# Mutating a helical minibinder against a STAS/SEC14 domain protein

The starting design was a 66-residue, three-helix minibinder set against a STAS/SEC14 domain-containing protein from Flavobacteriaceae.

Target: MPAKEVQLTFGKISIHDNFLVAKFNEGVLFNLENNRQLLNLANETFNGGNFGYISNRENSYAVDPMVYRESASITNLKAIAVVCNNDLTKRNAVEVERKFYKNDSSFKVFDNLEEAITWVKQMI

Starting design: DEEDAKILRAPIKKIEEALKKKDKDSQYLFEYAQYLYFLYSLVKDEKLKKKYDEANKKVKEYKASQ

The predicted pose of the binder on its target:
């Protein structure tokens, strides 16, 4: 269970010992400014320690692929997991985001949150 | 750059095919508009801007109906 939740203007972030779980609001266009707010939260929370990030895509929203170009430069971000149990078209869109990240082995798509958490903990 | 543009063109084509074959889905339309916007930002092709304007209009109409 998460120990703390933080409400941001674009979504709710659940803070765990060394990873974040994000559930963004319906209809959000998640952009570079939004991502920088998340990165600031992570820096404040983990004090530069290694951490993971889980995008729980229960709501319909879109992510600017350039977010992943910026995130790829964050050396203590060790894993990005995307939880998406929707149809093939949605999972194919996530494949585009993975290609922008460039670190294929540290970006993975899962059908459920438990599998994503297990994997992220192994990557940290 | 050209690699980024190539990466964006693939999902645009797949979403266009999905939209032709399936009921309207706000997520597909939203992602379509987003990818068109990002591709236009890289390539500056007016055909892309027209597609973006049309897709974005439909997104706004869908949101207004919710």
């Amino acid at each position: 269970m998460p120990a703390k939740e933080v409400q941001l203007t674009f979504g709710k972030i659940s803070i765990h010992d060394n990873f974040l779980v994000a559930k963004f609001n319906e209809g959000v266009l998640f952009n570079l400014e939004n991502n920088r707010q998340l990165l600031n939260l992570a820096n404040e929370t983990f004090n530069g320690g290694n951490f993971g990030y889980i995008s729980n895509r229960e709501n319909s929203y879109a992510v600017d692929p350039m977010v992943y170009r910026e995130s790829a430069s964050i050396t203590n971000l060790k894993a990005i997991a995307v939880v998406c149990n929707n149809d093939l078209t949605k999972r194919n869109a996530v494949e585009v985001e993975r290609k922008f990240y460039k670190n294929d082995s540290s970006f993975k798509v899962f059908d459920n949150l438990e599998e994503a958490i297990t994997w992220v903990k192994q990557m940290i | 750059d050209e690699e980024d543009a190539k990466i964006l063109r693939a999902p645009i084509k797949k979403i266009e095919e999905a939209l032709k074959k399936k009921d309207k889905d706000s997520q597909y339309l939203f992602e379509y508009a987003q990818y068109l916007y990002f591709l236009y930002s890289l390539v500056k092709d007016e055909k892309l801007k027209k597609k973006y304007d049309e897709a974005n209009k439909k997104v706004k109409e869908y949101k207004a109906s919710q």

On binder helix 1, Asp4, Ile7, Leu8 and Pro11 covered the target's Val96, Lys99 and Phe100, and Asp4 formed a salt bridge with target Arg69. Helix 2 laid Phe30, Gln34, Tyr35 and Phe38 along the target's Tyr61–Pro65 stretch. On helix 3, Lys63 hydrogen-bonded to the backbone of target Gly27.

All structures and binding effects here were computed, and none was tested experimentally. Each mutant was compared with its parent, the best design up to that point.

## D4G

D4G was predicted to leave binding about the same. Glycine gave up the salt bridge to target Arg69, but the binder shifted and its Asp1 took over that pairing, which may have compensated.

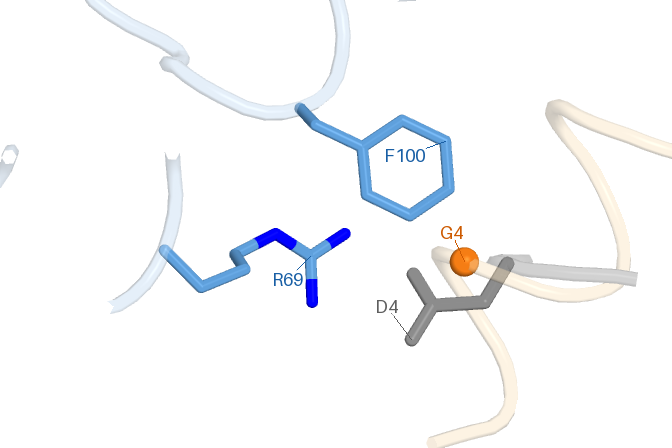
D4G beside target Arg69 and Phe100, with the old side chain gray, the new one orange and target residues blue. Only one of the repeated predictions is pictured each time, with dashes for its possible hydrogen bonds; a bond that most other predictions lack is treated as absent in the text.

## F38T

With F38T, the binder was expected to bind far better. Phenylalanine had rested against target Asp64 and Pro65; threonine hydrogen-bonded to Asp64 while touching Pro65 and Met66. A carboxylate probably made a better neighbor for a small hydroxyl-bearing side chain than for an aromatic ring. This mutant became the parent.

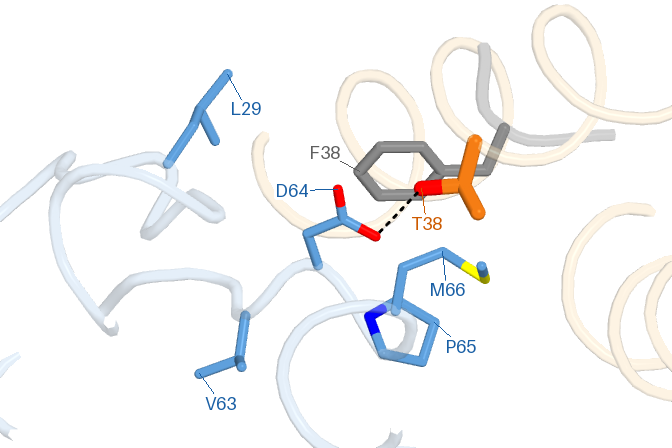
F38T beside target Asp64, Pro65 and Met66.

## D4W/I7Q/Y35F

Predicted binding deteriorated with D4W/I7Q/Y35F. Tryptophan replaced the salt bridge to target Arg69 with packing, glutamine lost touch with target Val96 and Lys99, and phenylalanine kept the tyrosine's packing partners. The helix 1 losses were plausible causes, though neither was isolated.

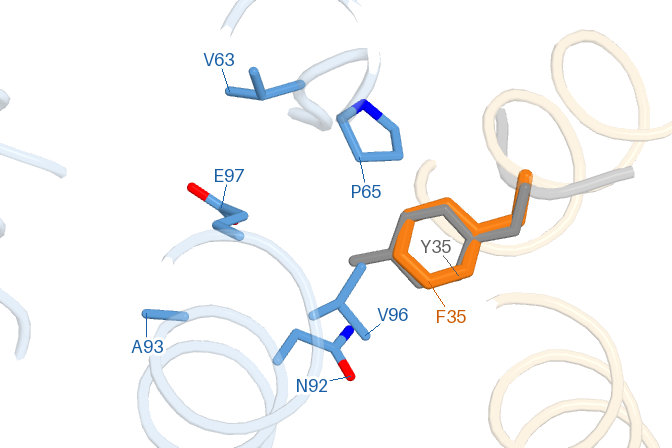
Y35F beside target Pro65, Asn92 and Val96.

## D4H/Y35E/Y62M

D4H/Y35E/Y62M was predicted to weaken binding greatly. Histidine held target Arg69 by a hydrogen bond in place of the salt bridge, and methionine lost the bond to target Glu26. Glutamate bonded to target Asn92 but gave up the ring's packing on Pro65 and Val96, a nonpolar patch probably ill suited to a charge.

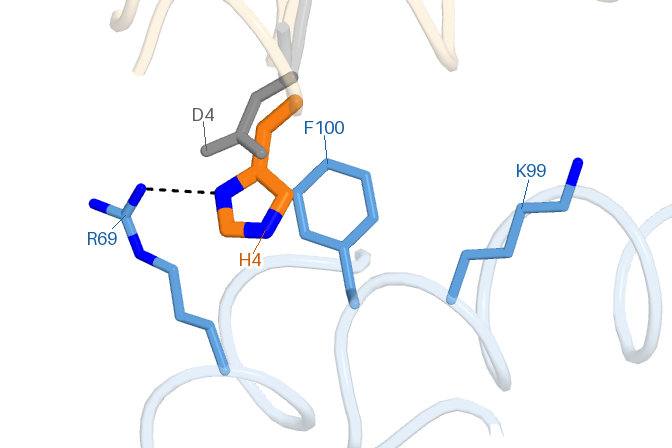
D4H beside target Arg69 and Phe100.

## F30K

With F30K, the binder was expected to bind far worse. Lysine gained a salt bridge to target Glu26 and hydrogen bonds to Ser60, but lost the packing on target Tyr61. New polar bonds must repay the cost of shedding water, and these apparently could not replace the ring.

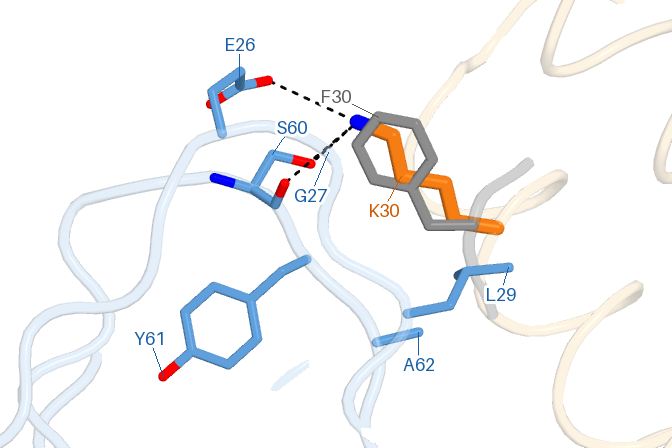
F30K beside target Glu26, Ser60 and Tyr61.

## E31A

Modelled binding held roughly steady with E31A, and the parent was kept. Glutamate had leaned on target Ala93, whereas alanine only grazed Ala62 and Asn92, suggesting that the long side chain contributed little.

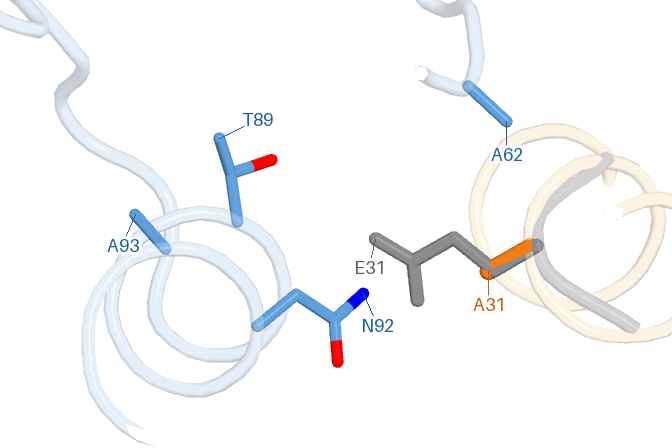
E31A beside target Ala62, Asn92 and Ala93.

## I15L/E31D/K44G

I15L/E31D/K44G was predicted to improve binding. Binder positions 15 and 44 had no lasting target contact before or after, and the shorter aspartate merely brushed target Tyr61, Ala62 and Ala93. Binder Tyr62 gained packing against target Glu26, but the contacts did not clearly explain the improvement. All three mutations were carried forward alongside F38T.

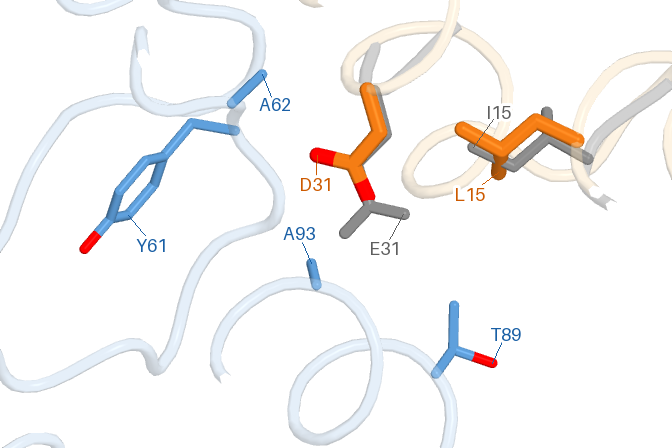
E31D and I15L, with target Tyr61, Ala62 and Ala93.

## D25P/Q27H/Y28F

With D25P/Q27H/Y28F, the binder was expected to bind worse. Proline made no stable contact, and phenylalanine lay against target Thr89 as tyrosine had. Histidine exchanged the glutamine's hydrogen bond to the target's Tyr61 backbone for one to Thr89, possibly a poor trade.

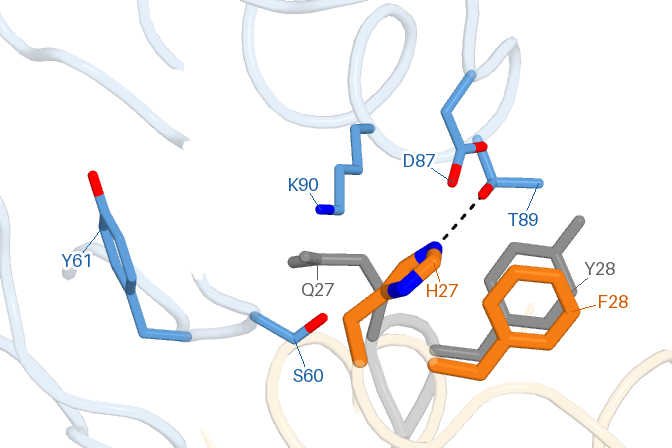
Q27H and Y28F beside target Ser60, Tyr61 and Thr89.

## Q27A

Computed binding declined with Q27A. Alanine lost the bond to the target's Tyr61 backbone and most of the packing against Ser60, Thr89 and Lys90. Made alone, this mutation suggested that glutamine helped by spanning those two stretches of the target.

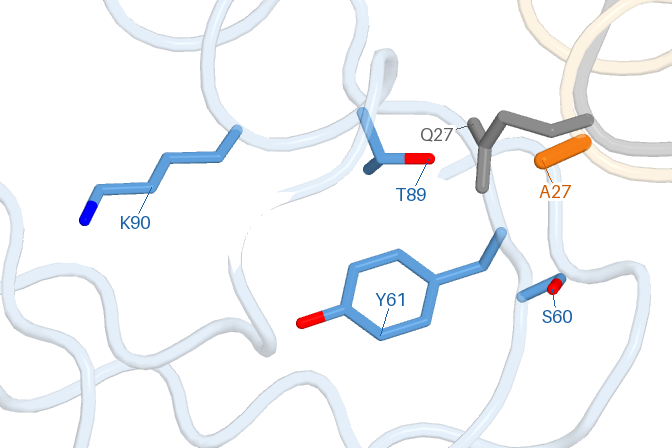
Q27A beside target Ser60, Tyr61, Thr89 and Lys90.

## D4A/I7F/A33V

D4A/I7F/A33V was predicted to weaken binding sharply. Alanine lost the salt bridge to target Arg69, although binder Asp1 again stepped in, and positions 7 and 33 kept their partners. Packing on target Glu26, Thr89 and Lys90 diminished elsewhere, so the bulkier side chains may have disturbed the overall fit.

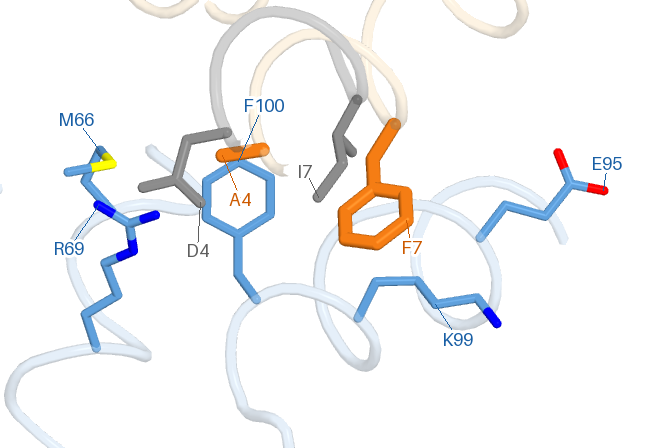
I7F and D4A beside target Arg69, Lys99 and Phe100.

## K47E

With K47E, the binder was expected to bind about equally well, and the parent stayed. Neither side chain at this helix 3 position engaged the target, which probably explained why reversing the charge mattered so little.

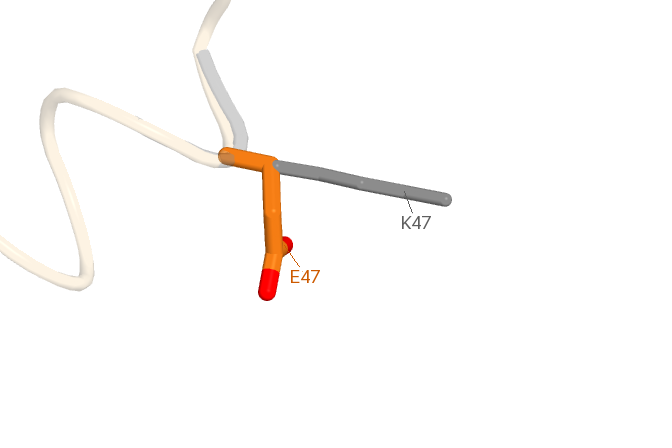
K47E, with no target residue near enough to draw.

## L15I/D31E/T38F

Predicted binding fell steeply with L15I/D31E/T38F, which restored three starting residues. Positions 15 and 31 made no firm contact, while phenylalanine replaced the hydrogen bond to target Asp64 with packing. The binder shifted, and its Gln27 lost the bond to target Tyr61. This agreed with the F38T result, without isolating position 38.

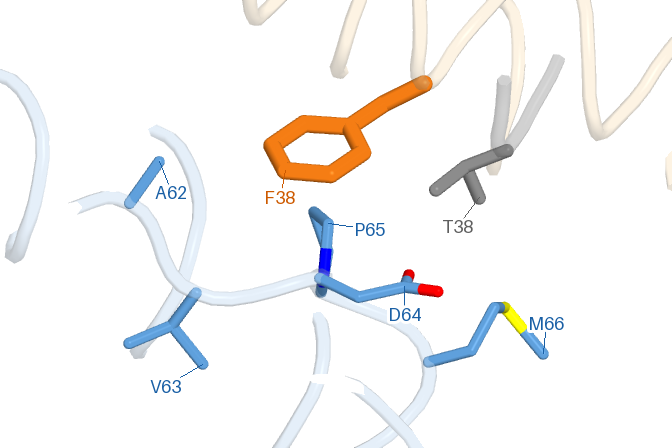
T38F beside target Val63, Asp64 and Pro65.

## D31K/Q34N/V59L

D31K/Q34N/V59L was predicted to make binding much weaker. Asparagine bonded to the target's Val63 backbone but no longer reached Asp64, lysine met target Leu88 and Asn92, and leucine stayed out of contact. Binder Gln27 and Tyr28 lost their packing in the target's Thr89–Lys90 region, a possible part of the cost.

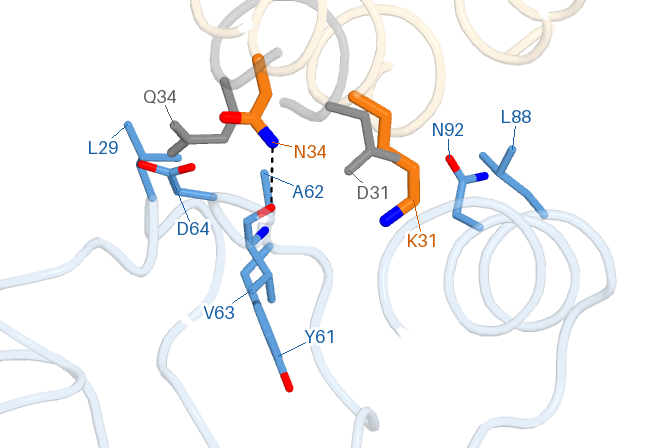
Q34N and D31K beside target Val63, Asp64, Leu88 and Asn92.

## Q34W

With Q34W, the binder was expected to bind far worse. Tryptophan kept the glutamine's partners and added the target's Leu29, Phe30 and Asn31, yet binder Gln27 and Tyr28 again came away from target Thr89. The large ring seemed to win local contacts at the expense of how helix 2 sat.

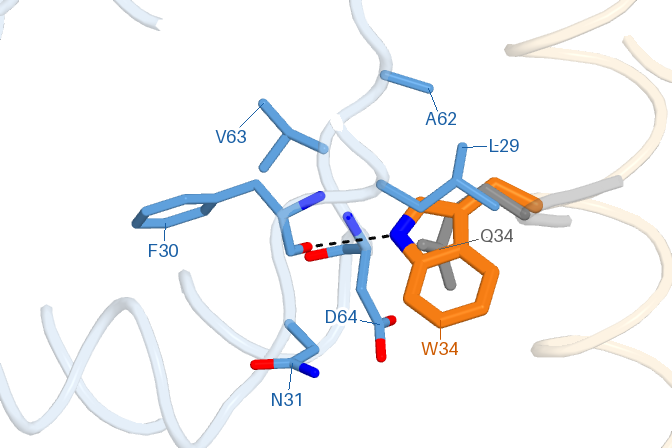
Q34W beside target Leu29, Phe30, Asn31 and Asp64.

## Q27H/A33P/Q34A

Modelled binding deteriorated severely with Q27H/A33P/Q34A. Histidine retained only target Ser60, alanine surrendered nearly all contact with target Ala62–Asp64, and binder Tyr62 let go of target Glu26. Proline, which lacks a backbone amide hydrogen, may also have distorted helix 2.

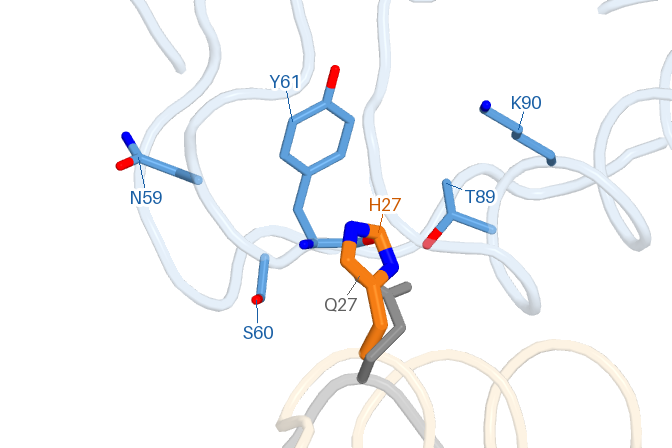
Q27H beside target Ser60, Tyr61 and Thr89.

## P11Y/F30L/T38K

P11Y/F30L/T38K was predicted to worsen binding greatly. Tyrosine reached beyond target Val96 to Arg91, Asn92 and Glu95, and leucine kept most of the phenylalanine's partners. Lysine lost the hydrogen bond to target Asp64 and, despite its charge, formed no salt bridge there. That loss or the added bulk at binder position 11 could have contributed.

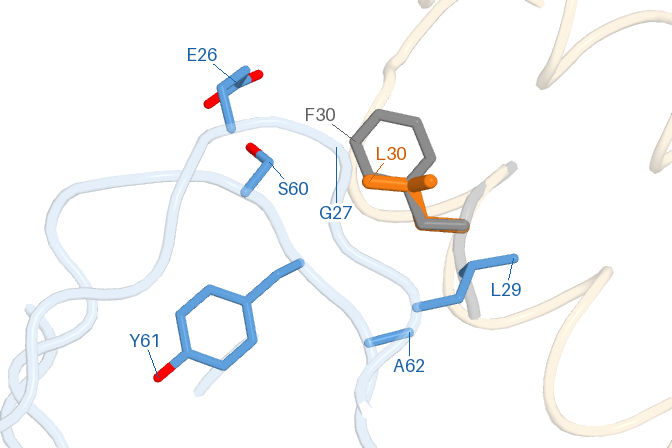
F30L beside target Gly27, Leu29, Ser60 and Tyr61.

## Q27H

With Q27H alone, the binder was expected to bind worse. Histidine preserved the packing against target Ser60, Thr89 and Lys90 but missed the Tyr61 backbone. Together with Q27A, this pointed to the hydrogen bond as glutamine's likely advantage.

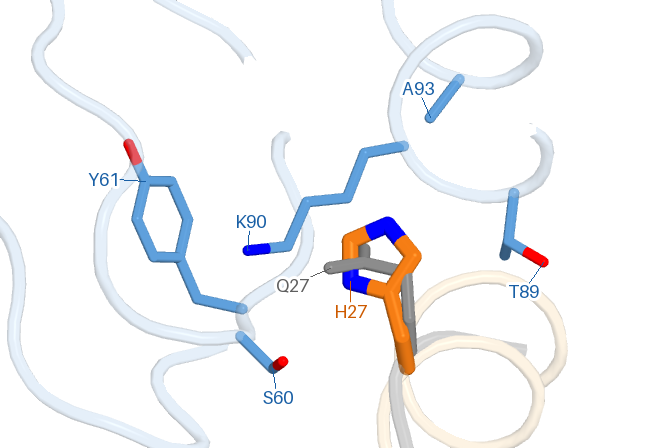
Q27H beside target Ser60, Tyr61, Thr89 and Lys90.

## D25H/D31T/Q34E

Computed binding dropped with D25H/D31T/Q34E. Histidine and threonine made little or no contact, like the aspartates they replaced. Glutamate kept the glutamine's packing but brought a negative charge close to target Asp64, probably causing repulsion. Packing on target Thr89 and Lys90 was also lost.

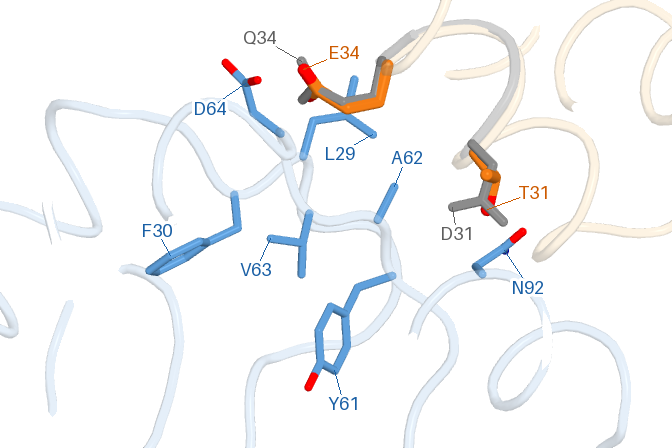
Q34E and D31T beside target Ala62, Asp64 and Asn92.

## D31E/T38S/K63R

D31E/T38S/K63R was predicted to weaken binding. Serine kept the hydrogen bond to target Asp64, glutamate settled against target Ala93, and arginine bonded to the backbone of target Gly27, where lysine had packed. These contacts offered no clear explanation.

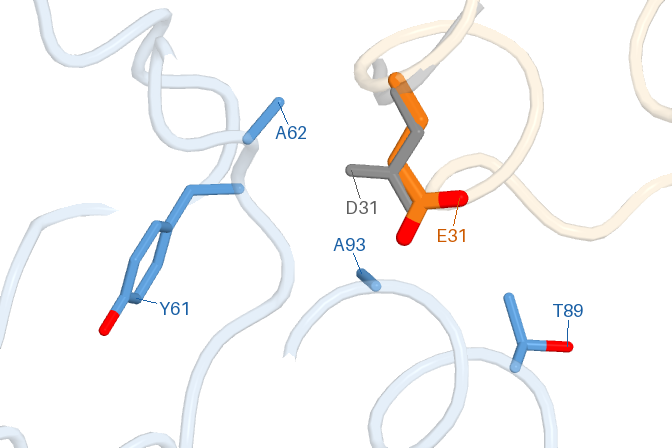
D31E beside target Tyr61, Ala62 and Ala93.

## What this target wants from a binder

The best design carried I15L/E31D/F38T/K44G and was predicted to bind far better than the start, with a confidently modelled interface.

Final design: DEEDAKILRAPIKKLEEALKKKDKDSQYLFDYAQYLYTLYSLVGDEKLKKKYDEANKKVKEYKASQ

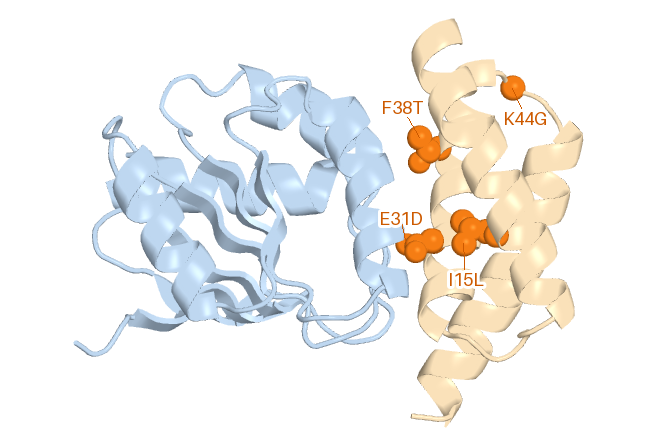
The final complex, with the target pale blue, the binder pale orange and side chains that differ from the start as orange spheres.

The predictions favored a binder whose helix 2 followed the target's Ser60–Asp64 loop with neutral polar side chains of the appropriate length: Gln27 bonding to the loop's backbone, Gln34 lying along it, and Thr38 bonding to its aspartate. They preferred aromatic Phe30 to lysine against target Tyr61. Binder Tyr35 on target Pro65 and Val96, Ile7 on target Phe100, and Tyr62 on target Glu26 also seemed worth keeping, though these were changed only in combination.

Binder positions 4, 31 and 47 each tolerated a substitution. The models disfavored large rings at 34 or 38 and the loss of glutamine at 27, and less certainly, new charges at 34, 35 or 38 and proline within helix 2. Extra contacts brought no predicted benefit when the start of that helix lost its hold on the target's Thr89 and Lys90.